Researcher: The target is the ribonuclease P protein component from an unclassified Achromatium: MDTQKQLKFPKTARLRSKSEYQAVFSFSCKVVSHILIVFAKPNTHDSARLGLAISRRCSKLAVERNRIKRVLRQAFRLIRYQLPKLDLVVVCKPVASQVTNSVLSDAFLTQITKVCRRSCAELS

The starting nanobody, numbered sequentially along its chain, is: QVQLVESGGGLVQPGGSLRLSCAASGSDIRYYPSGWYRQAPGKQRELVAHIALVEGANYADSVKGRFTISRDNAKNTVYLQMNSLKPEDTAVYYCNEATRAYYYGGGYRYGGSGSWGQGTQVTVSS

Predicted starting complex, target first:
Amino acid sequence: MDTQKQLKFPKTARLRSKSEYQAVFSFSCKVVSHILIVFAKPNTHDSARLGLAISRRCSKLAVERNRIKRVLRQAFRLIRYQLPKLDLVVVCKPVASQVTNSVLSDAFLTQITKVCRRSCAELS
Amino acid sequence: QVQLVESGGGLVQPGGSLRLSCAASGSDIRYYPSGWYRQAPGKQRELVAHIALVEGANYADSVKGRFTISRDNAKNTVYLQMNSLKPEDTAVYYCNEATRAYYYGGGYRYGGSGSWGQGTQVTVSS
């Protein structure tokens, strides 16, 4: 098994469809901070998967939305095999457009850790 | 290139304490599981403690309640606080940063790969 390949962010690690996002939102398992909200739903895939809901409510500037997406995707690809098998959706709050990349990545890691520890995120 | 430098070993009497440090460079310790291993002469290297993003700290049974693993993210350093030391704790202690971990069945599994430090000697003797 090639350990370097687990650091990639393949299409199979992404939530892609509206129905996949809605399934996670409807499951109602989340953690909230002043920067980010992370929703989680157990999955039956090989690993954790990520969806991003980085809308104009977070920032009207496309460059800022793209920065947030890039930072979150990079952090996720480094940690994803350490996570339980969860479908995760991240919603950014307006503060996310006003913080540094380091603060944003710290907030993401903190919220991921918290949501993974919630009883609603446990496989049953 | 990831480099790990252990320090804080030494000679100590039974019942004493030491704090080991593992300074990392070339990687951000927030993203990777870290662990302390030890190897006594003529024995295989064994896991002492590890710390990971979701599961936090876990310990070998032989050190539970006496040893504490922790991180200082600002200093990019992993620590092992060793209290109530016994002669059987005598070993070379190694820091490891795993490049890979899998979450399975409520626990983590490590592939045994990654970066290692050069080790620091701990000797517990009267």

Modeller: All structures and binding outcomes here are computed predictions, not laboratory measurements.

Researcher: The first mutant is R30H+Y31W+L53V+R100D. In CDR1, R30 forms a salt bridge with target D106, while Y31 lies against target A75, L78, I79 and L109. L53 in CDR2 touches target I79, and R100 in CDR3 touches target Q6. What happens?

Modeller: Predicted affinity is far lower, and no reliable binding position emerges. Losing the salt bridge may contribute, but the replacements' effects cannot be separated. The starting design stays.

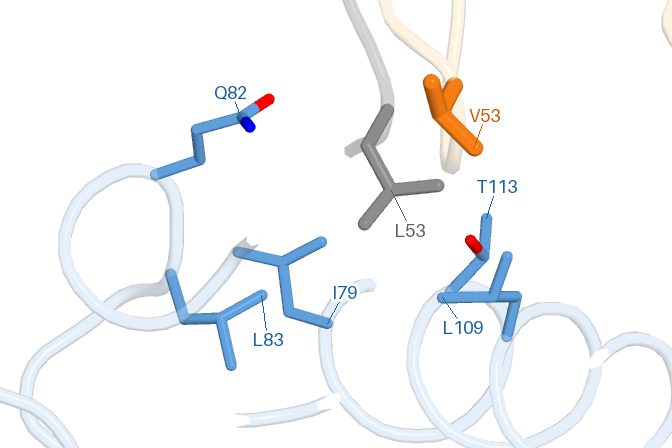
L53V near target I79, Q82 and L109, with the old side chain gray, the new one orange and target residues blue. Throughout, dashed lines are the polar contacts of just the one model drawn; the text counts only contacts that most of the models share.

Researcher: What about L53F alone, replacing the leucine that meets target I79?

Modeller: Computed binding goes down sharply, leaving the placement uncertain, so the leucine stays. Phenylalanine is also hydrophobic, but its rigid ring may be too bulky here.

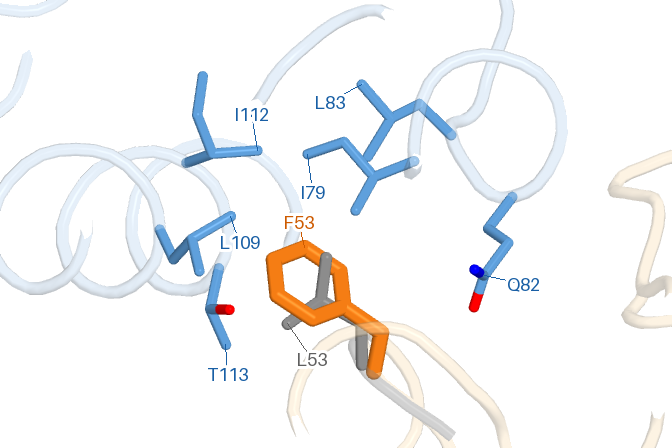
L53F near target I79, L109 and I112.

Researcher: Next is P33I+E55G+R100L+S113G. P33 touches target Q82 and R100 touches target Q6, while E55 and S113 have no stable partner.

Modeller: This mutant has much lower predicted affinity and no dependable pose, and is dropped. Adding glycines and removing a proline could loosen the loops, though no single cause is established.

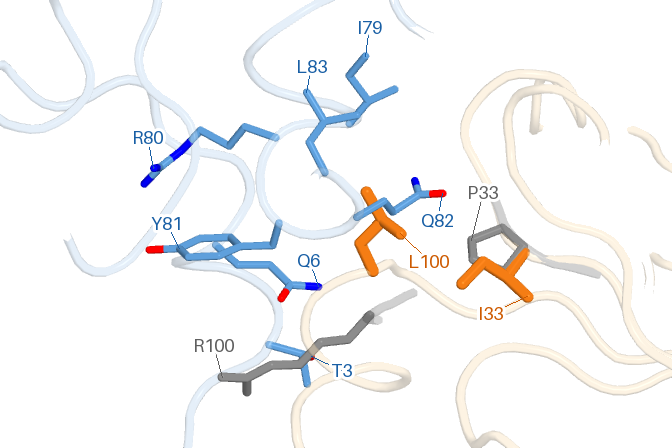
R100L and P33I with target Q6, Y81 and Q82.

Researcher: And Y108H? This CDR3 tyrosine rests against target Q82 and hydrogen-bonds to its backbone.

Modeller: Computed binding goes up, making this the best design so far. The histidine has no lasting target contact, but its neighbours rearrange. Binder Y104 takes over from Y103 in bonding backbone to backbone with target Y81, and binder Y102 moves from target Y81 to Q82. The smaller ring may let the loop settle more comfortably.

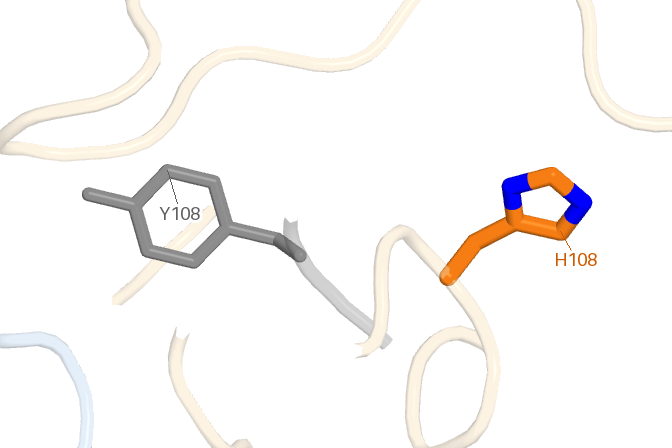
Y108H, with no target residue near enough to draw.

Researcher: On that design, consider R30Y+Y32S+V54N+Y104T. R30 meets target D106 and L109, and Y32 grazes target L78 and Q82. V54 touches target C116 and makes a backbone hydrogen bond to R117. Y104 contacts target Y81 through P84.

Modeller: Predicted affinity is much lower, so none of these is kept. The nanobody sits differently: Y30 meets target R57, S32 hydrogen-bonds to target K30, N54 touches target Q22 and F25, and T104 has no partner. Changing several anchors at once probably undermines the earlier arrangement.

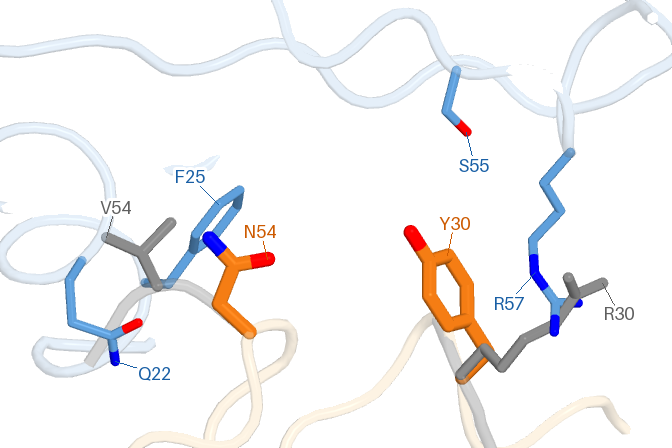
V54N and R30Y with target Q22, F25 and R57.

Researcher: How does R30F+Y32Q+V54R+Y102V fare? R30, Y32 and V54 start with those same contacts, and Y102 lies against target Q82.

Modeller: Again computed binding goes down a long way, without a trustworthy pose, and the mutant is set aside. Phenylalanine cannot form the salt bridge, and R54 might repel target R117, but neither effect is isolated.

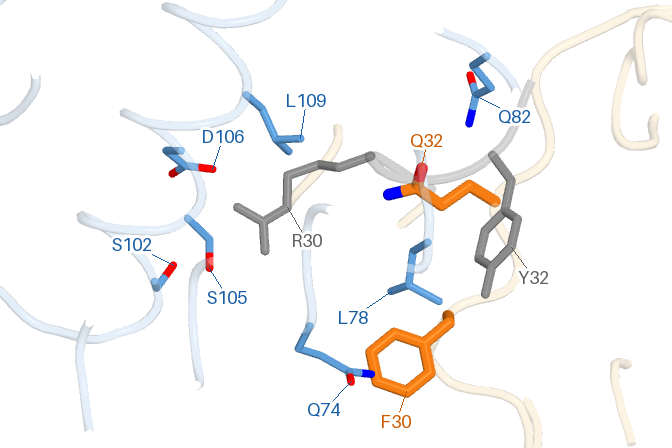
R30F and Y32Q near target L78, Q82 and D106.

Researcher: Then P33S+R100F+Y103L+Y104F. P33 touches target Q82, R100 now has no regular partner, Y103 touches target Y81, and Y104 runs along target Y81 through P84.

Modeller: The result is far lower predicted affinity and an unresolved placement, so Y108H remains the only replacement kept. Phenylalanine could still make Y104's backbone bond, and the contacts do not reveal which change matters.

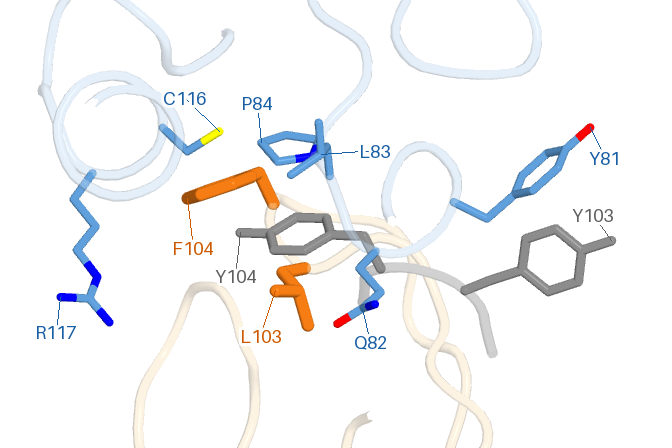
Y104F and Y103L near target Y81, Q82, L83 and P84.

Researcher: What does R30Q do by itself? The arginine pairs with target D106 and leans on L109.

Modeller: Computed binding goes down steeply, with no clear pose, and it is not kept. Glutamine can hydrogen-bond but is shorter and neutral, suggesting that polarity alone is not enough beside this aspartate.

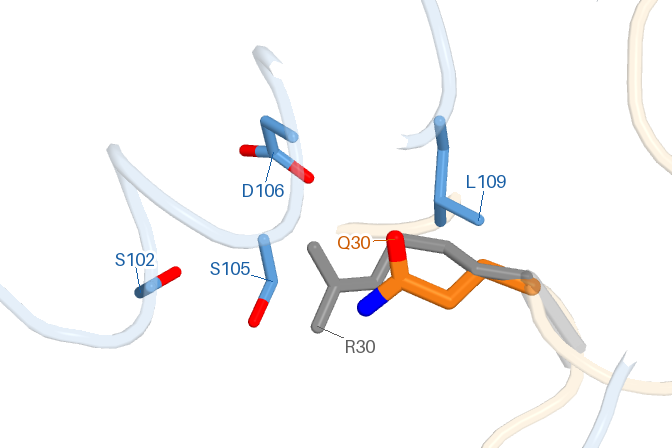
R30Q near target D106 and L109.

Researcher: And R30L, at that same position beside target D106 and L109?

Modeller: Predicted affinity is far lower here too, and the pose is uncertain. Leucine might suit target L109 but offers D106 nothing. Both single replacements point to arginine's charge and reach, so it stays.

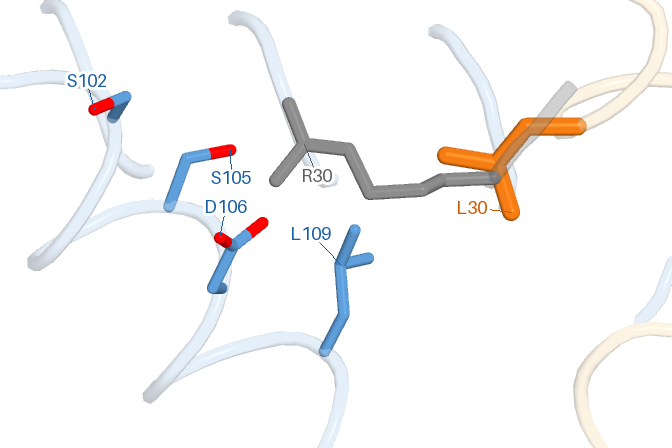
R30L near target S105, D106 and L109.

Researcher: Next comes Y31L+L53I+G56Y+Y103V. Y31 covers target A75, L78, I79 and L109, and L53 touches target I79. G56 brushes target R117, and Y103 meets target Y81.

Modeller: There is a large drop in computed binding, and no convincing complex, so the mutant is discarded. Reshaping both residues on the target's hydrophobic patch could spoil the fit, although the other replacements may also contribute.

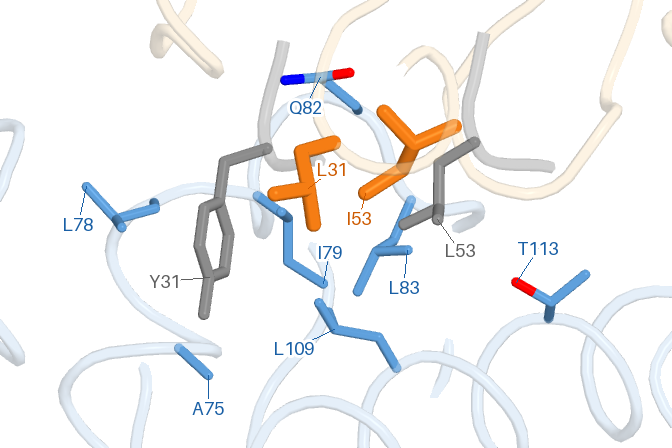
Y31L and L53I near target A75, L78, I79 and L109.

Researcher: What about Y31R alone? Besides covering that patch, the tyrosine makes a backbone hydrogen bond to target Q82.

Modeller: Predicted affinity is much lower, and the tyrosine stays. R31 keeps the backbone bond but leaves the patch. The nanobody shifts, binder R30 and L53 gain backbone bonds to target Q82, and the salt bridge to target D106 breaks. The aromatic ring probably holds CDR1 in place as a flexible, charged side chain cannot.

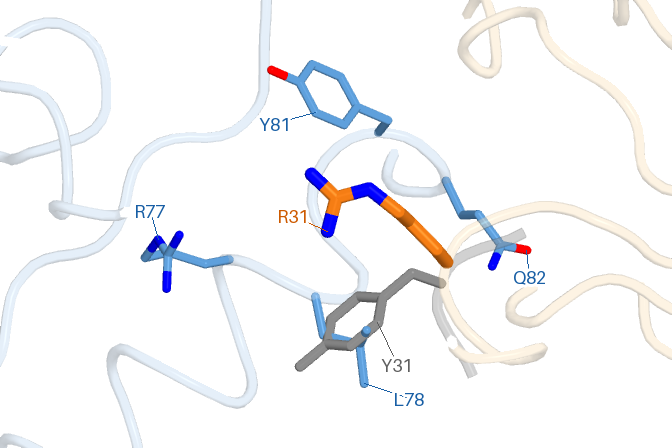
Y31R with target R77, L78, Y81 and Q82.

Researcher: Now Y32R+P33I+G107R+G114D. Y32 lightly contacts target L78 and Q82, P33 touches target Q82, and neither CDR3 glycine has a steady partner.

Modeller: Predicted affinity is higher, and this becomes the best design so far. R32 only grazes target Q82, I33 rests against it, and R107 and D114 make no persistent contact. The pose shifts: binder L53 gains target L109 as R30 loses it, while binder R100 touches target Y81 and A101 pairs with its backbone. Binder Y102 leaves target Q82, and Y103 leaves target Y81.

The gain may come from this repositioning, but no single replacement can be credited. P33I also appeared in a much poorer mutant, so it is at least tolerated in this setting.

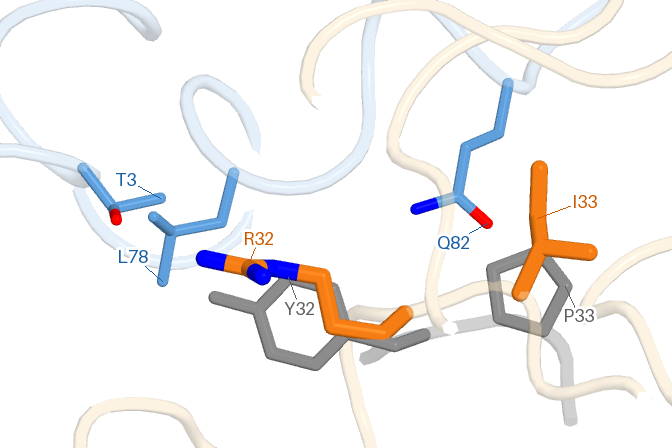
P33I and Y32R with target T3, L78 and Q82.

Researcher: From there, what does D28N+G112A do? Neither D28 in CDR1 nor G112 in CDR3 consistently touches the target.

Modeller: Computed binding goes down, so both are dropped. The new residues have no steady partners either, and the contacts do not explain the loss.

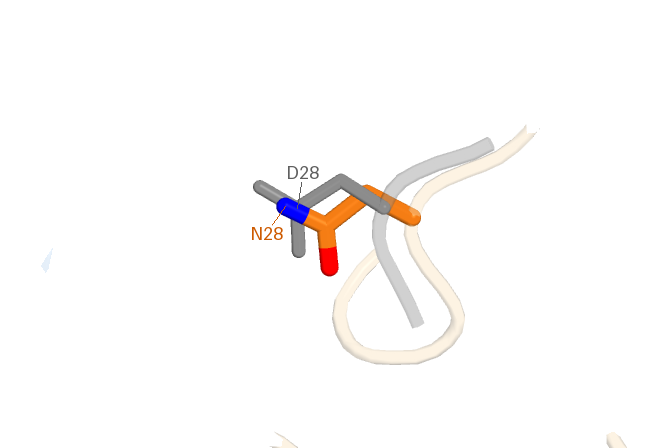
D28N, with no target residue within drawing range.

Researcher: How about A101T+Y103H? A101 bonds backbone to backbone with target Y81 and touches Q82. Y103 now hydrogen-bonds to the backbone of target Q82 and lies against L83 and P84.

Modeller: This pair has higher predicted affinity and is carried forward. T101 keeps the alanine's contacts, while H103 only skims target L83. Threonine's branched side chain may favor an extended backbone suited to the pairing with target Y81, but the contacts do not account for the gain, and either replacement could be responsible.

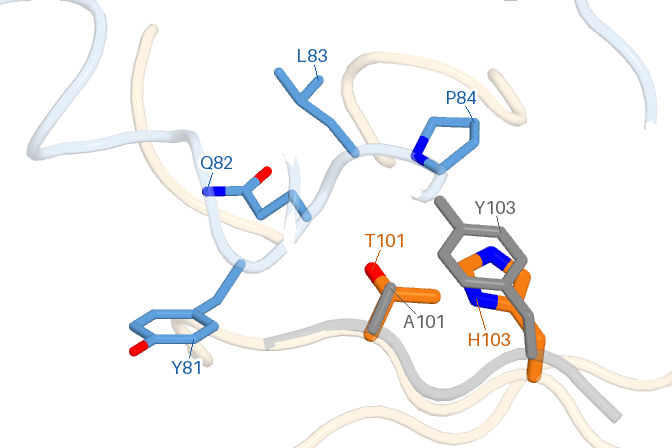
A101T and Y103H with target Y81, Q82, L83 and P84.

Researcher: And L53V on its own? The leucine now touches target I79 and L109, with a backbone hydrogen bond to target T113.

Modeller: Computed binding goes down, and the leucine is retained. Valine keeps the backbone bond but loses both hydrophobic contacts, probably because it is too short. Together with L53F, this suggests a site selective for size and shape.

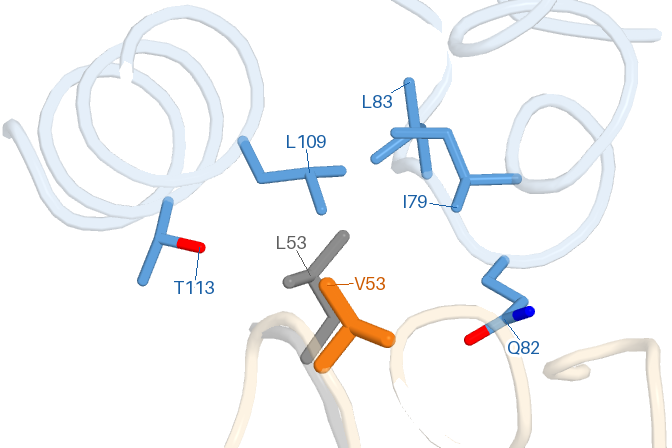
L53V near target I79, L109 and T113.

Researcher: Which design is best overall?

Modeller: It is the one carrying Y32R+P33I+A101T+Y103H+G107R+Y108H+G114D. Its predicted affinity is far higher than at the start, and its interface is modelled with confidence.

Its sequence is: QVQLVESGGGLVQPGGSLRLSCAASGSDIRYRISGWYRQAPGKQRELVAHIALVEGANYADSVKGRFTISRDNAKNTVYLQMNSLKPEDTAVYYCNEATRTYHYGGRHRYGGSDSWGQGTQVTVSS

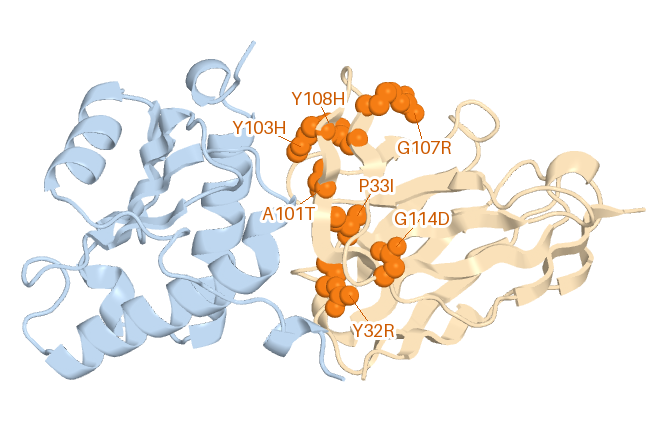
The final complex, with the target pale blue, the binder pale orange and side chains that differ from the start as orange spheres.

Researcher: So what does this target want from a binder?

Modeller: The predictions favor arginine at binder position 30 to pair with target D106, tyrosine at 31 to cover target A75, L78, I79 and L109, and leucine at 53 to reach target I79 and L109. Binder V54 extends the interface to target C116 and R117, though it is never changed alone.

Around target Y81 and Q82, the favored arrangement has a CDR3 backbone pairing, supplied by binder T101, with binder R100 against Y81 and I33 against Q82. Binder T99 and S113 add contacts with target L7 and T3, respectively.

The predictions argue against a neutral residue at binder position 30, arginine at 31, and a bulkier or shorter side chain at 53. The gains in computed binding come with those anchors left intact and changes in CDR3 or at 32 and 33, even where a tyrosine gives up direct contacts.